The binder covers a patch of the UPF0235 protein W02_18180, from an unclassified Nitrospira, where a short loop between two helices lies beside a third helix near the C-terminus. This surface mixes nonpolar side chains, exposed backbone and arginines. Structures and binding outcomes alike are computed here, and none is measured.

The target sequence is: MNHDMIVETEDGAVLRVQVQPRGSRTECVGRQGDALKIRTVSPPVDGMANEELIRFLASALTVPRAAVTIQSGSQSRQKRVKIRGVTAQYIAGRLIPKEREP

The binder is an antibody Fv that starts as: VH: QVQLVQSGAEVKKPGASVKVSCKASGYTFTVPTFHWVRQAPGQGLEWMGEIFLNIDKKNYNEKFNTRVTMTRDTSTSTVYMELSSLRSEDTAVYYCVLAFFDDDDELISYWGQGTTVTVSS VL: DIQLTQSPSFLSASVGDRVTITCSASTSRSFIEWYQQKPGKAPKLLIYTTDKLQSGVPSRFSGSGSGTEFTLTISSLQPEDFATYYCHQLYEGSTTFGQGTKLEIK

The predicted pose of the binder on its target:
């Protein structure tokens, strides 16, 4: 299954992320365009923000950090993040809001 | 060390509801994900759903989707599972479970002590 | 939904035996977990990510497999290994457990 934010690959999936730095806590904010908006606490030092993002995604998806890599956009707020060993459906179920009526 | 402490045993009549709490302490990771798993007497483990403490997301097993509600209180690090329209088949031990990969990429799985819910006429 | 079917459902073996429990998934799985549960206790994680041993678990336990077929092996059964064993998967939209394999000592 593919979302506009998630593309499945042979060994995992790639998630589009929009990073919002300088938050009070690390959290998934929701959808922004074709990306998942994730707020980070780290200062705008690329290495620190990327490590925070990797730890957050690994925790939220219950995968080892080694399974999470930034495929592109390491110096950009718009990133493509590869997660090995999971499907697009799994990522969507854990991180992407379902369109659900009250 | 991480501890999950659940609320006490409940005895309910068919048609009633039950709300089980699970208070977590001793963790420092960014996104704690909690699961609820139940086990009827003499039966296997059955996953009911998951709730995140720090993300506005919940996923329920379709079997329970119309009867289960999971909520959280981040200020007390407590998650709740409420099951409505109880039937005798809902008699079980209900576990909260916390699972995550640690700094060495080892999967850590903590289980609460379990809460026995008995549904009888 | 994903179904995990364990084989055998029930197993009787002697101390010292090599024991193998199989978990078959209805669709291909990247990883599974194995849990041990003793009567009156919560389950305990033994194996994660198919073949990695949880810290503190004796080395006589091992896991293997890929695709739709996975195994848990106890190389030399000990009296304390009398328990029910469950396979489990985390990485699909609906998390599931196998039905369990009850291991009794002859």
């Amino acid at each position: 299954m593919n979302h506009d934010m998630i593309v499945e690959t042979e060994d995992g999936a790639v998630l589009r992320v929009q990073v919002q730095p300088r938050g009070s806590r690390t959290e998934c904010v929701g959808r922004q365009g074709d990306a998942l908006k994730i707020r980070t606490v780290s200062p705008p030092v690329d290495g620190m923000a990327n490590e925070e993002l990797i730890r957050f995604l690994a925790s939220a998806l219950t995968v080892p950090r080694a399974a999470v890599t930034i495929q592109s956009g390491s110096q950009s707020r718009q990133k493509r993040v590869k997660i090995r060993g999971v499907t697009a459906q799994y990522i969507a179920g854990r991180l992407i809001p379902k369109e659900r009526e009250p | 060390q991480v501890q999950l402490v659940q609320s006490g045993a409940e005895v309910k009549k068919p048609g009633a509801s039950v709300k089980v709490s699970c208070k977590a302490s001793g963790y420092t990771f960014t996104v704690p994900t909690f699961h609820w798993v139940r086990q009827a007497p003499g039966q296997g483990l059955e996953w009911m759903g998951e709730i995140f403490l720090n993300i506005d997301k919940k996923n329920y097993n379709e079997k329970f989707n119309t009867r289960v509600t999971m909520t959280r209180d981040t200020s007390t690090s407590t998650v709740y599972m409420e099951l409505s329209s109880l039937r005798s088949e809902d008699t079980a031990v209900y576990y909260c479970v916390l699972a995550f990969f640690d700094d060495d990429d080892e999967l850590i799985s903590y289980w609460g002590q379990g809460t026995t819910v008995t549904v009888s006429s | 939904d994903i179904q995990l079917t364990q084989s055998p459902s029930f197993l009787s073996a002697s101390v010292g035996d090599r024991v193998t429990i199989t978990c078959s998934a209805s669709t291909s799985r990247s990883f599974i977990e194995w849990y041990q549960q003793k009567p009156g206790k919560a389950p305990k994680l033994l194996i994660y990510t198919t073949d990695k041993l949880q810290s503190g678990v004796p080395s006589r336990f091992s896991g293997s497999g890929s695709g739709t077929e996975f195994t848990l092996t106890i190389s030399s059964l000990q009296p304390e290994d009398f328990a029910t064993y469950y396979c489990h998967q985390l990485y699909e939209g609906s998390t599931t457990f196998g039905q369990g394999t009850k291991l009794e000592i002859k």

Numbering runs sequentially along each chain. Binder residues are marked VH or VL, and unmarked residues belong to the target. Each design is compared with the reference, the best design so far, which is initially the starting Fv.

The first design combines VH I55V, VH F101G and VL S30D, and by the model's reckoning it binds far more weakly than the reference. It cannot be placed reliably on the target. VH F101 had rested on the T62, V63 and P64 loop, so losing its ring is a plausible cause, though the other swaps may contribute.

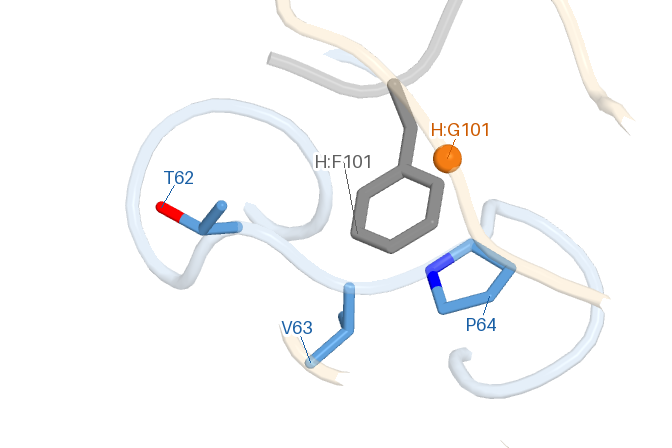
VH F101G beside T62, V63 and P64, with the old side chain gray, the new one orange and target residues blue. Only one of the repeated predictions is pictured each time, with dashes for its possible hydrogen bonds; the text counts only contacts that most of the models share.

Together, VH I55L, VH F101W and VL G93D are predicted to disfavor binding strongly. No dependable complex emerges. Tryptophan may be too bulky for the loop, or aspartate may sit poorly where VL G93 grazed target Y90.

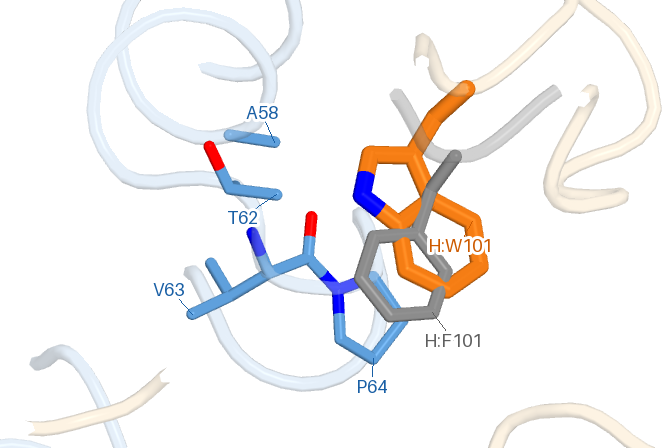
VH F101W with target A58, T62, V63 and P64.

Carrying VH T33M and VH K57Y, the binder is expected to be much weaker than the reference. Its placement is uncertain. Both original residues lay by R94, and VH K57 also hydrogen-bonded to the I96 backbone, a reach that rigid tyrosine may not reproduce.

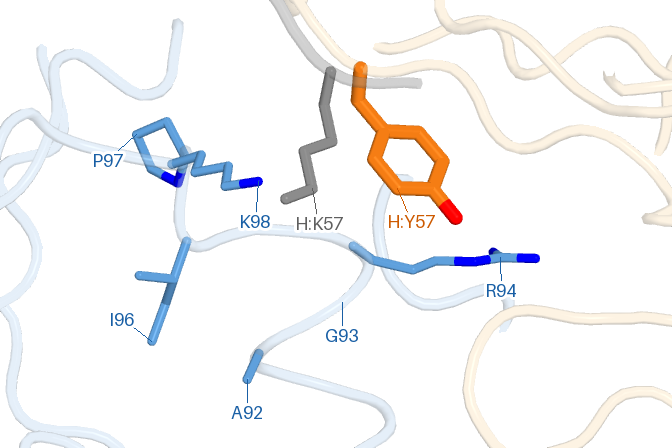
VH K57Y near target G93, R94 and I96.

The model rates the design with VH F101W and VL Y91T a far weaker binder. It finds no convincing arrangement. VL Y91 had bonded to the T62 backbone while lying against V63, V86 and Y90, and threonine is probably too short to do both. Tryptophan again remains a suspect.

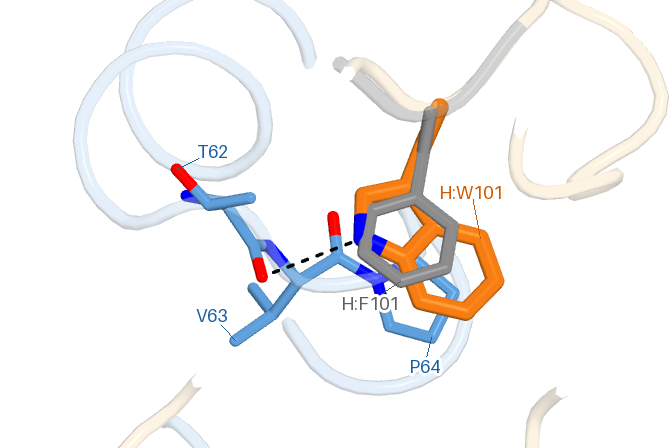
VH F101W against target T62, V63 and P64.

Pairing VH I55R with VH F101Y is predicted to favor binding. Where isoleucine only skimmed C28 and L95, VH R55 hydrogen-bonds to the R94 backbone. VH Y101 keeps the ring's contacts with the loop, and VH T33 settles against R94. The new bond is an attractive explanation, but neither swap is tested alone. This design becomes the reference.

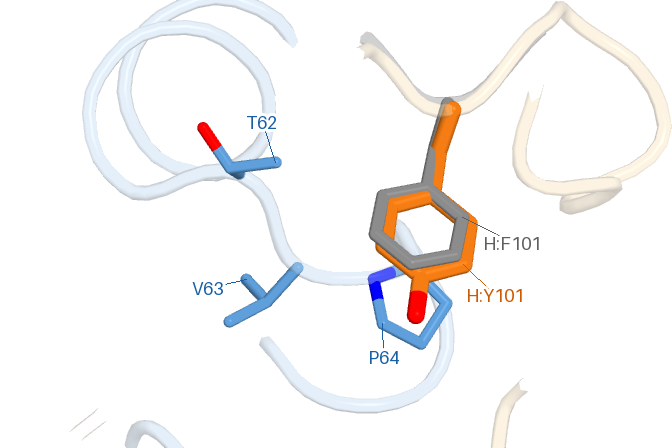
VH F101Y alongside target T62, V63 and P64.

With VH T33K and VL G93P, the binder is expected to perform about as well as the reference. VH K33 gains hydrogen bonds to T62 and Y90 but brings positive charge close to R94. VL P93 leans on Q89 and bonds to R94 through its own backbone. Gains and repulsion may cancel, and neither swap is kept.

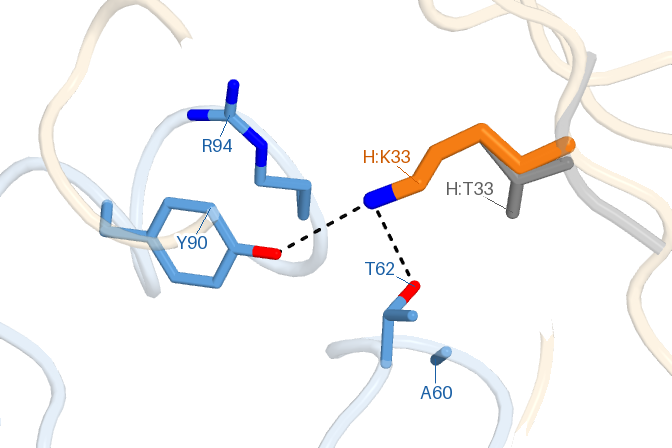
VH T33K among target A60, T62, Y90 and R94.

By the model's estimate, the VH E50F and VL F31Y design binds far more weakly. VH F50 still touches R94 but cannot form glutamate's salt bridge, while VL Y31 retains G85 and loses R84. The binder shifts, and VH N59 gives up its bond to target G93. The lost charge pairing is a likely contributor.

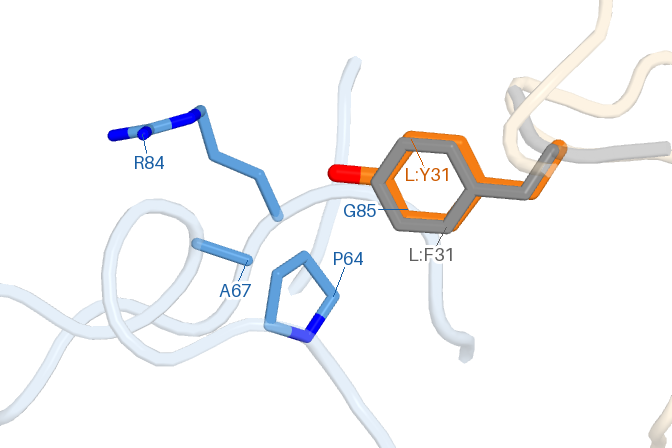
VL F31Y with target P64, A67, R84 and G85.

The swaps VH D103E and VH D105V strongly disfavor predicted binding. The complex is left unresolved. VH D105 had bonded to the backbone of R65 and A66 and formed a salt bridge with R65, which valine's side chain cannot do. VH D103 used its backbone, so its replacement seems the milder change.

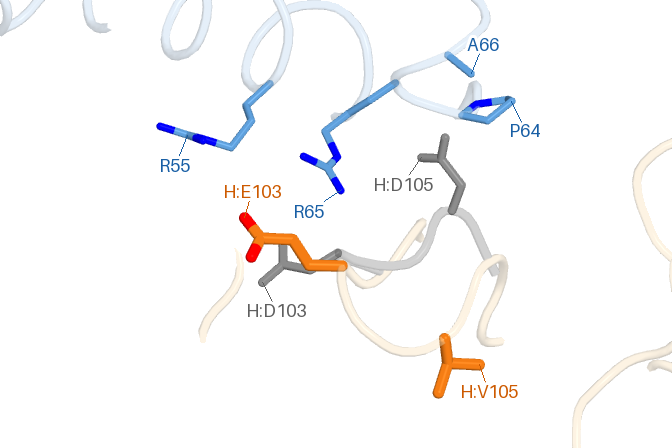
VH D103E and VH D105V, laid onto the earlier design's pose, with target R55, P64, R65 and A66.

Bearing VH K57S, VH D102W and VL L90H, the binder is expected to be far weaker. No trustworthy structure separates the causes. Serine probably cannot reach the I96 backbone, tryptophan replaces an acid near R65, and histidine adds polarity where leucine met T62 and Y90.

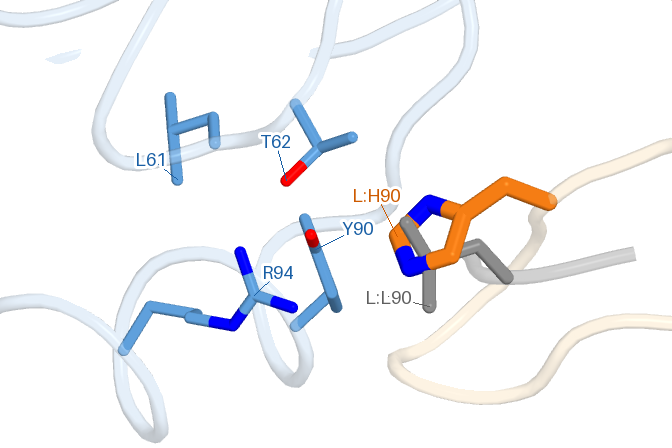
VL L90H amid target L61, T62, Y90 and R94.

The model judges the design with VH F52S, VH N59K and VL E92D roughly as good a binder as the reference. VH S52 loses the ring's contact with R94, VH K59 loses the bond to target G93, and VL D92 stays peripheral. Those contacts appear dispensable in this combination, but the reference is unchanged.

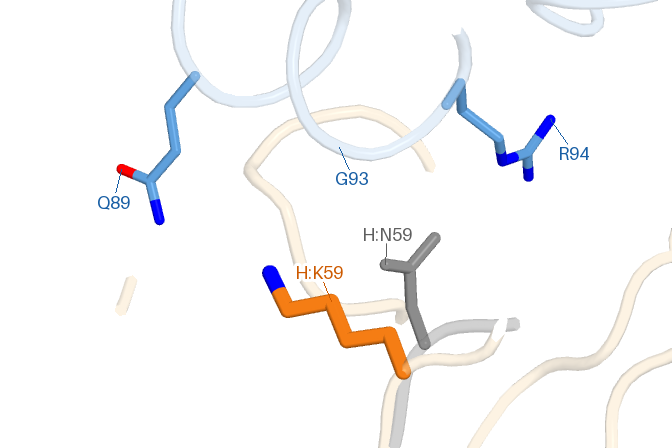
VH N59K near target Q89, G93 and R94.

Combining VH N59F and VH Y101K is computed to disfavor binding heavily. The binder finds no clear seat. Since VH N59 has already tolerated one replacement, suspicion falls on exchanging the ring over V63 and P64 for a flexible, charged chain, although phenylalanine could also interfere.

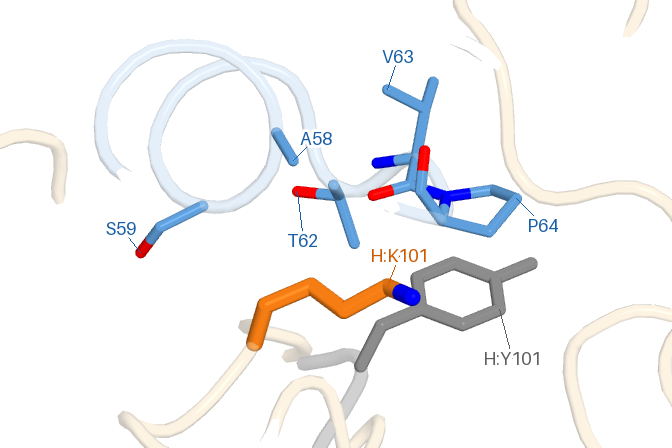
VH Y101K with target A58, S59, T62, V63 and P64.

Carrying VH D103T and VL L90F, the binder is predicted to be much weaker. Both positions keep their contacts, and VL E92 gains one with Q89. However, VH D105 loses its salt bridge, VL Y91 its bond to T62, and VH T33 its contact with R94. The larger phenylalanine may be displacing its neighbors.

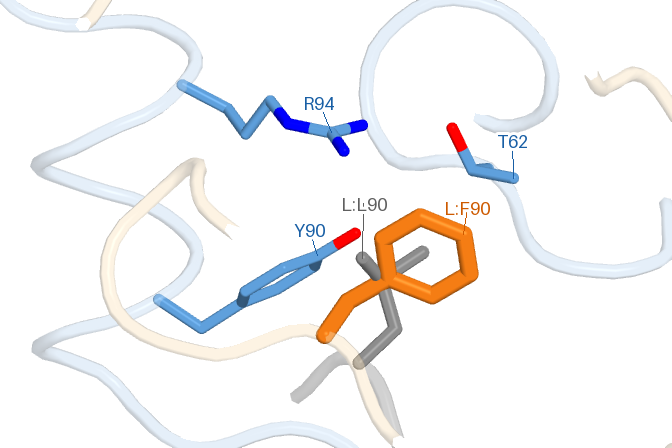
VL L90F beside target T62, Y90 and R94.

In the model's assessment, the VH Y101L and VL Y91F design is a far weaker binder. Its position on the target is undetermined. Leucine removes the flat ring over the loop, and phenylalanine lacks the hydroxyl that bonded to the T62 backbone. Either loss could matter.

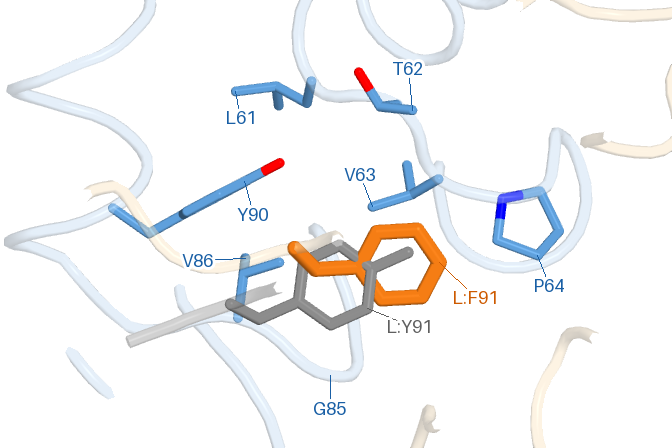
VL Y91F with target residues including T62, V63, V86 and Y90.

Jointly, VL Y91Q, VL E92S and VL G93L are predicted to favor binding. VL Q91 preserves the bond to T62 and the contacts with V63, V86 and Y90, so a ring is apparently unnecessary there. VL S92 remains marginal, while VL L93 lies along target Q89, Y90 and G93, where glycine hardly reached. That added packing may outweigh the looser fit of VH T33 and VH E50 on R94 and of VL L90 on T62. All three swaps enter the reference.

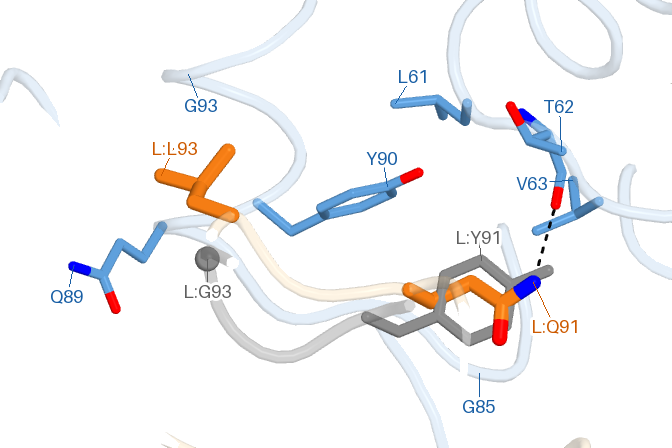
VL Y91Q and VL G93L facing target T62, V63, Q89, Y90 and G93.

With VH Y101H and VL L90F, the binder is expected to fall far below the reference. VH H101 loses T62, and VL Q91 turns toward G85, surrendering its T62 bond and its contacts with V63 and Y90. Both designs containing VL L90F lose this bond, which hints at an indirect effect of that swap.

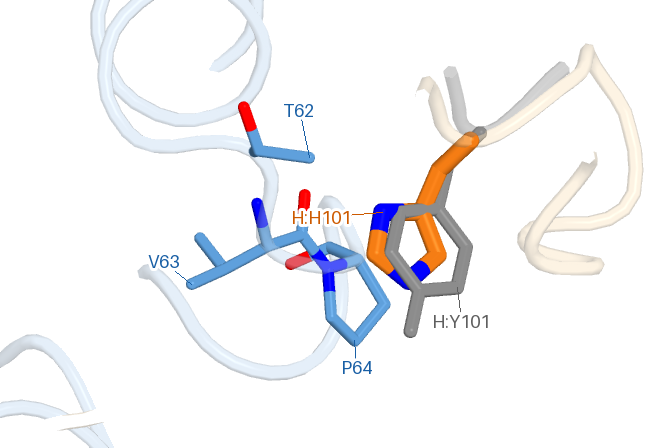
VH Y101H over target T62, V63 and P64.

By the model's reckoning, the VH V31N and VH D105F design is a weaker binder. VH N31 gains contact with F56 and a backbone bond to S59. VH F105 still touches R65 but loses P64 and the bonds to the R65 and A66 backbone, which seems to be the greater effect.

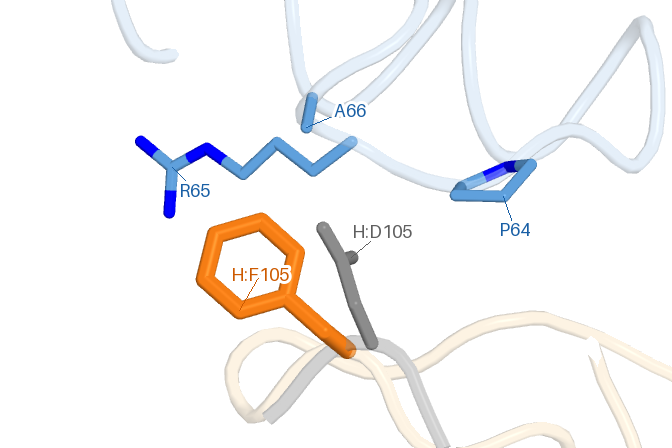
VH D105F beside target P64, R65 and A66.

The swaps VH A99S and VH D103W have a roughly neutral influence on predicted binding. VH S99, like alanine, only brushes T62. VH W103 trades the backbone bond to R65 for contact with target R55, and VH V31 engages S59. The exchange appears even, and the reference stands.

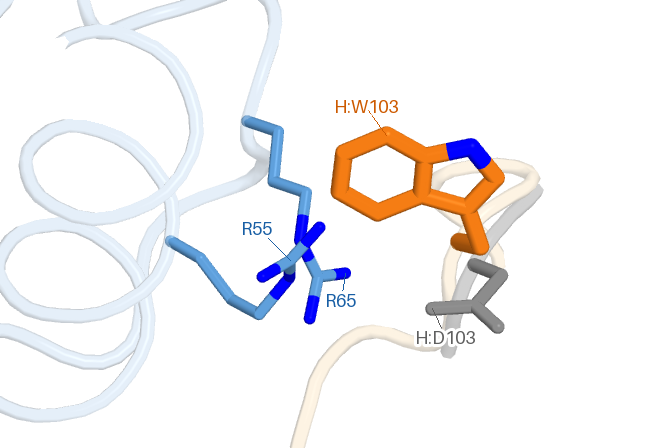
VH D103W with target R55 and R65.

Carrying VH D103F and VL L93M, the binder is expected to differ little from the reference. VH F103 keeps the backbone bond to R65, and methionine covers the same helical patch as leucine. Extra contacts elsewhere, with S59, T62 and A67, bring no evident benefit, and the swaps are not retained.

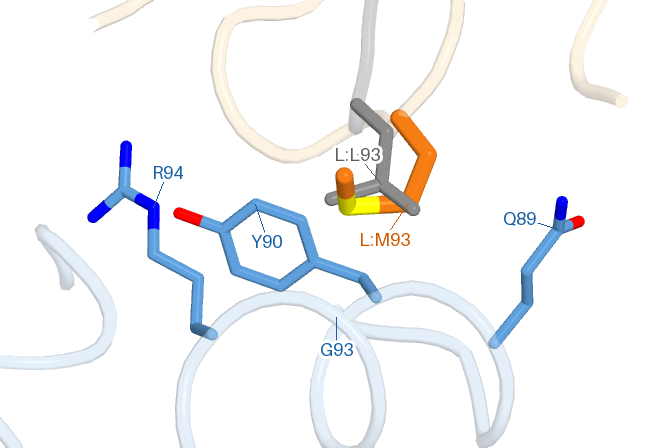
VL L93M along target Q89, Y90, G93 and R94.

The best design overall therefore carries VH I55R, VH F101Y, VL Y91Q, VL E92S and VL G93L. It is predicted to bind far better than the starting Fv, with a confidently modelled interface.

Its sequence is: VH: QVQLVQSGAEVKKPGASVKVSCKASGYTFTVPTFHWVRQAPGQGLEWMGEIFLNRDKKNYNEKFNTRVTMTRDTSTSTVYMELSSLRSEDTAVYYCVLAFYDDDDELISYWGQGTTVTVSS VL: DIQLTQSPSFLSASVGDRVTITCSASTSRSFIEWYQQKPGKAPKLLIYTTDKLQSGVPSRFSGSGSGTEFTLTISSLQPEDFATYYCHQLQSLSTTFGQGTKLEIK

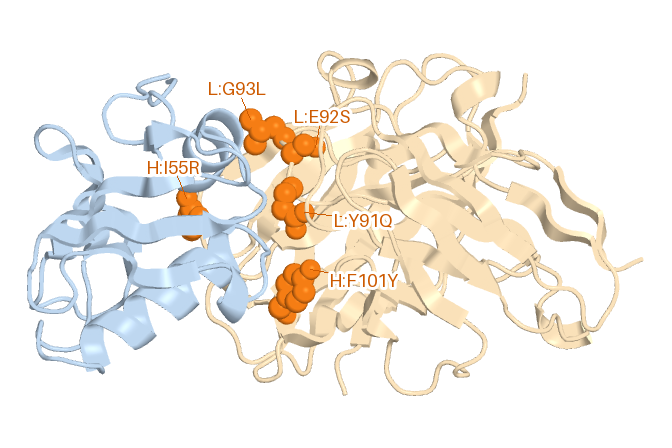
The whole final complex, with the target pale blue, the binder pale orange and side chains that differ from the start as orange spheres.

Because every design changes several residues, the preferences at single positions remain inferences. On the T62 to P64 loop, the predictions favor phenylalanine or tyrosine at VH 101, together with a side chain at VL 91 long enough to donate a hydrogen bond to the T62 backbone, such as glutamine or tyrosine. They favor aspartate at VH 105, facing the backbone of R65 and A66, and glutamate at VH 50, paired with R94. Along the C-terminal helix they favor leucine or methionine at VL 93, and long donors that reach the backbone around its end, namely arginine at VH 55 and lysine at VH 57.

VH 103 accepts large aromatic residues, and VH 52 and VH 59 show some latitude. The predictions argue against hydrophobic replacements for the acids at VH 50 and VH 105, shortening or stiffening VH K57, rings at VL 90, threonine or phenylalanine at VL 91, and glycine, tryptophan, lysine, leucine or histidine at VH 101.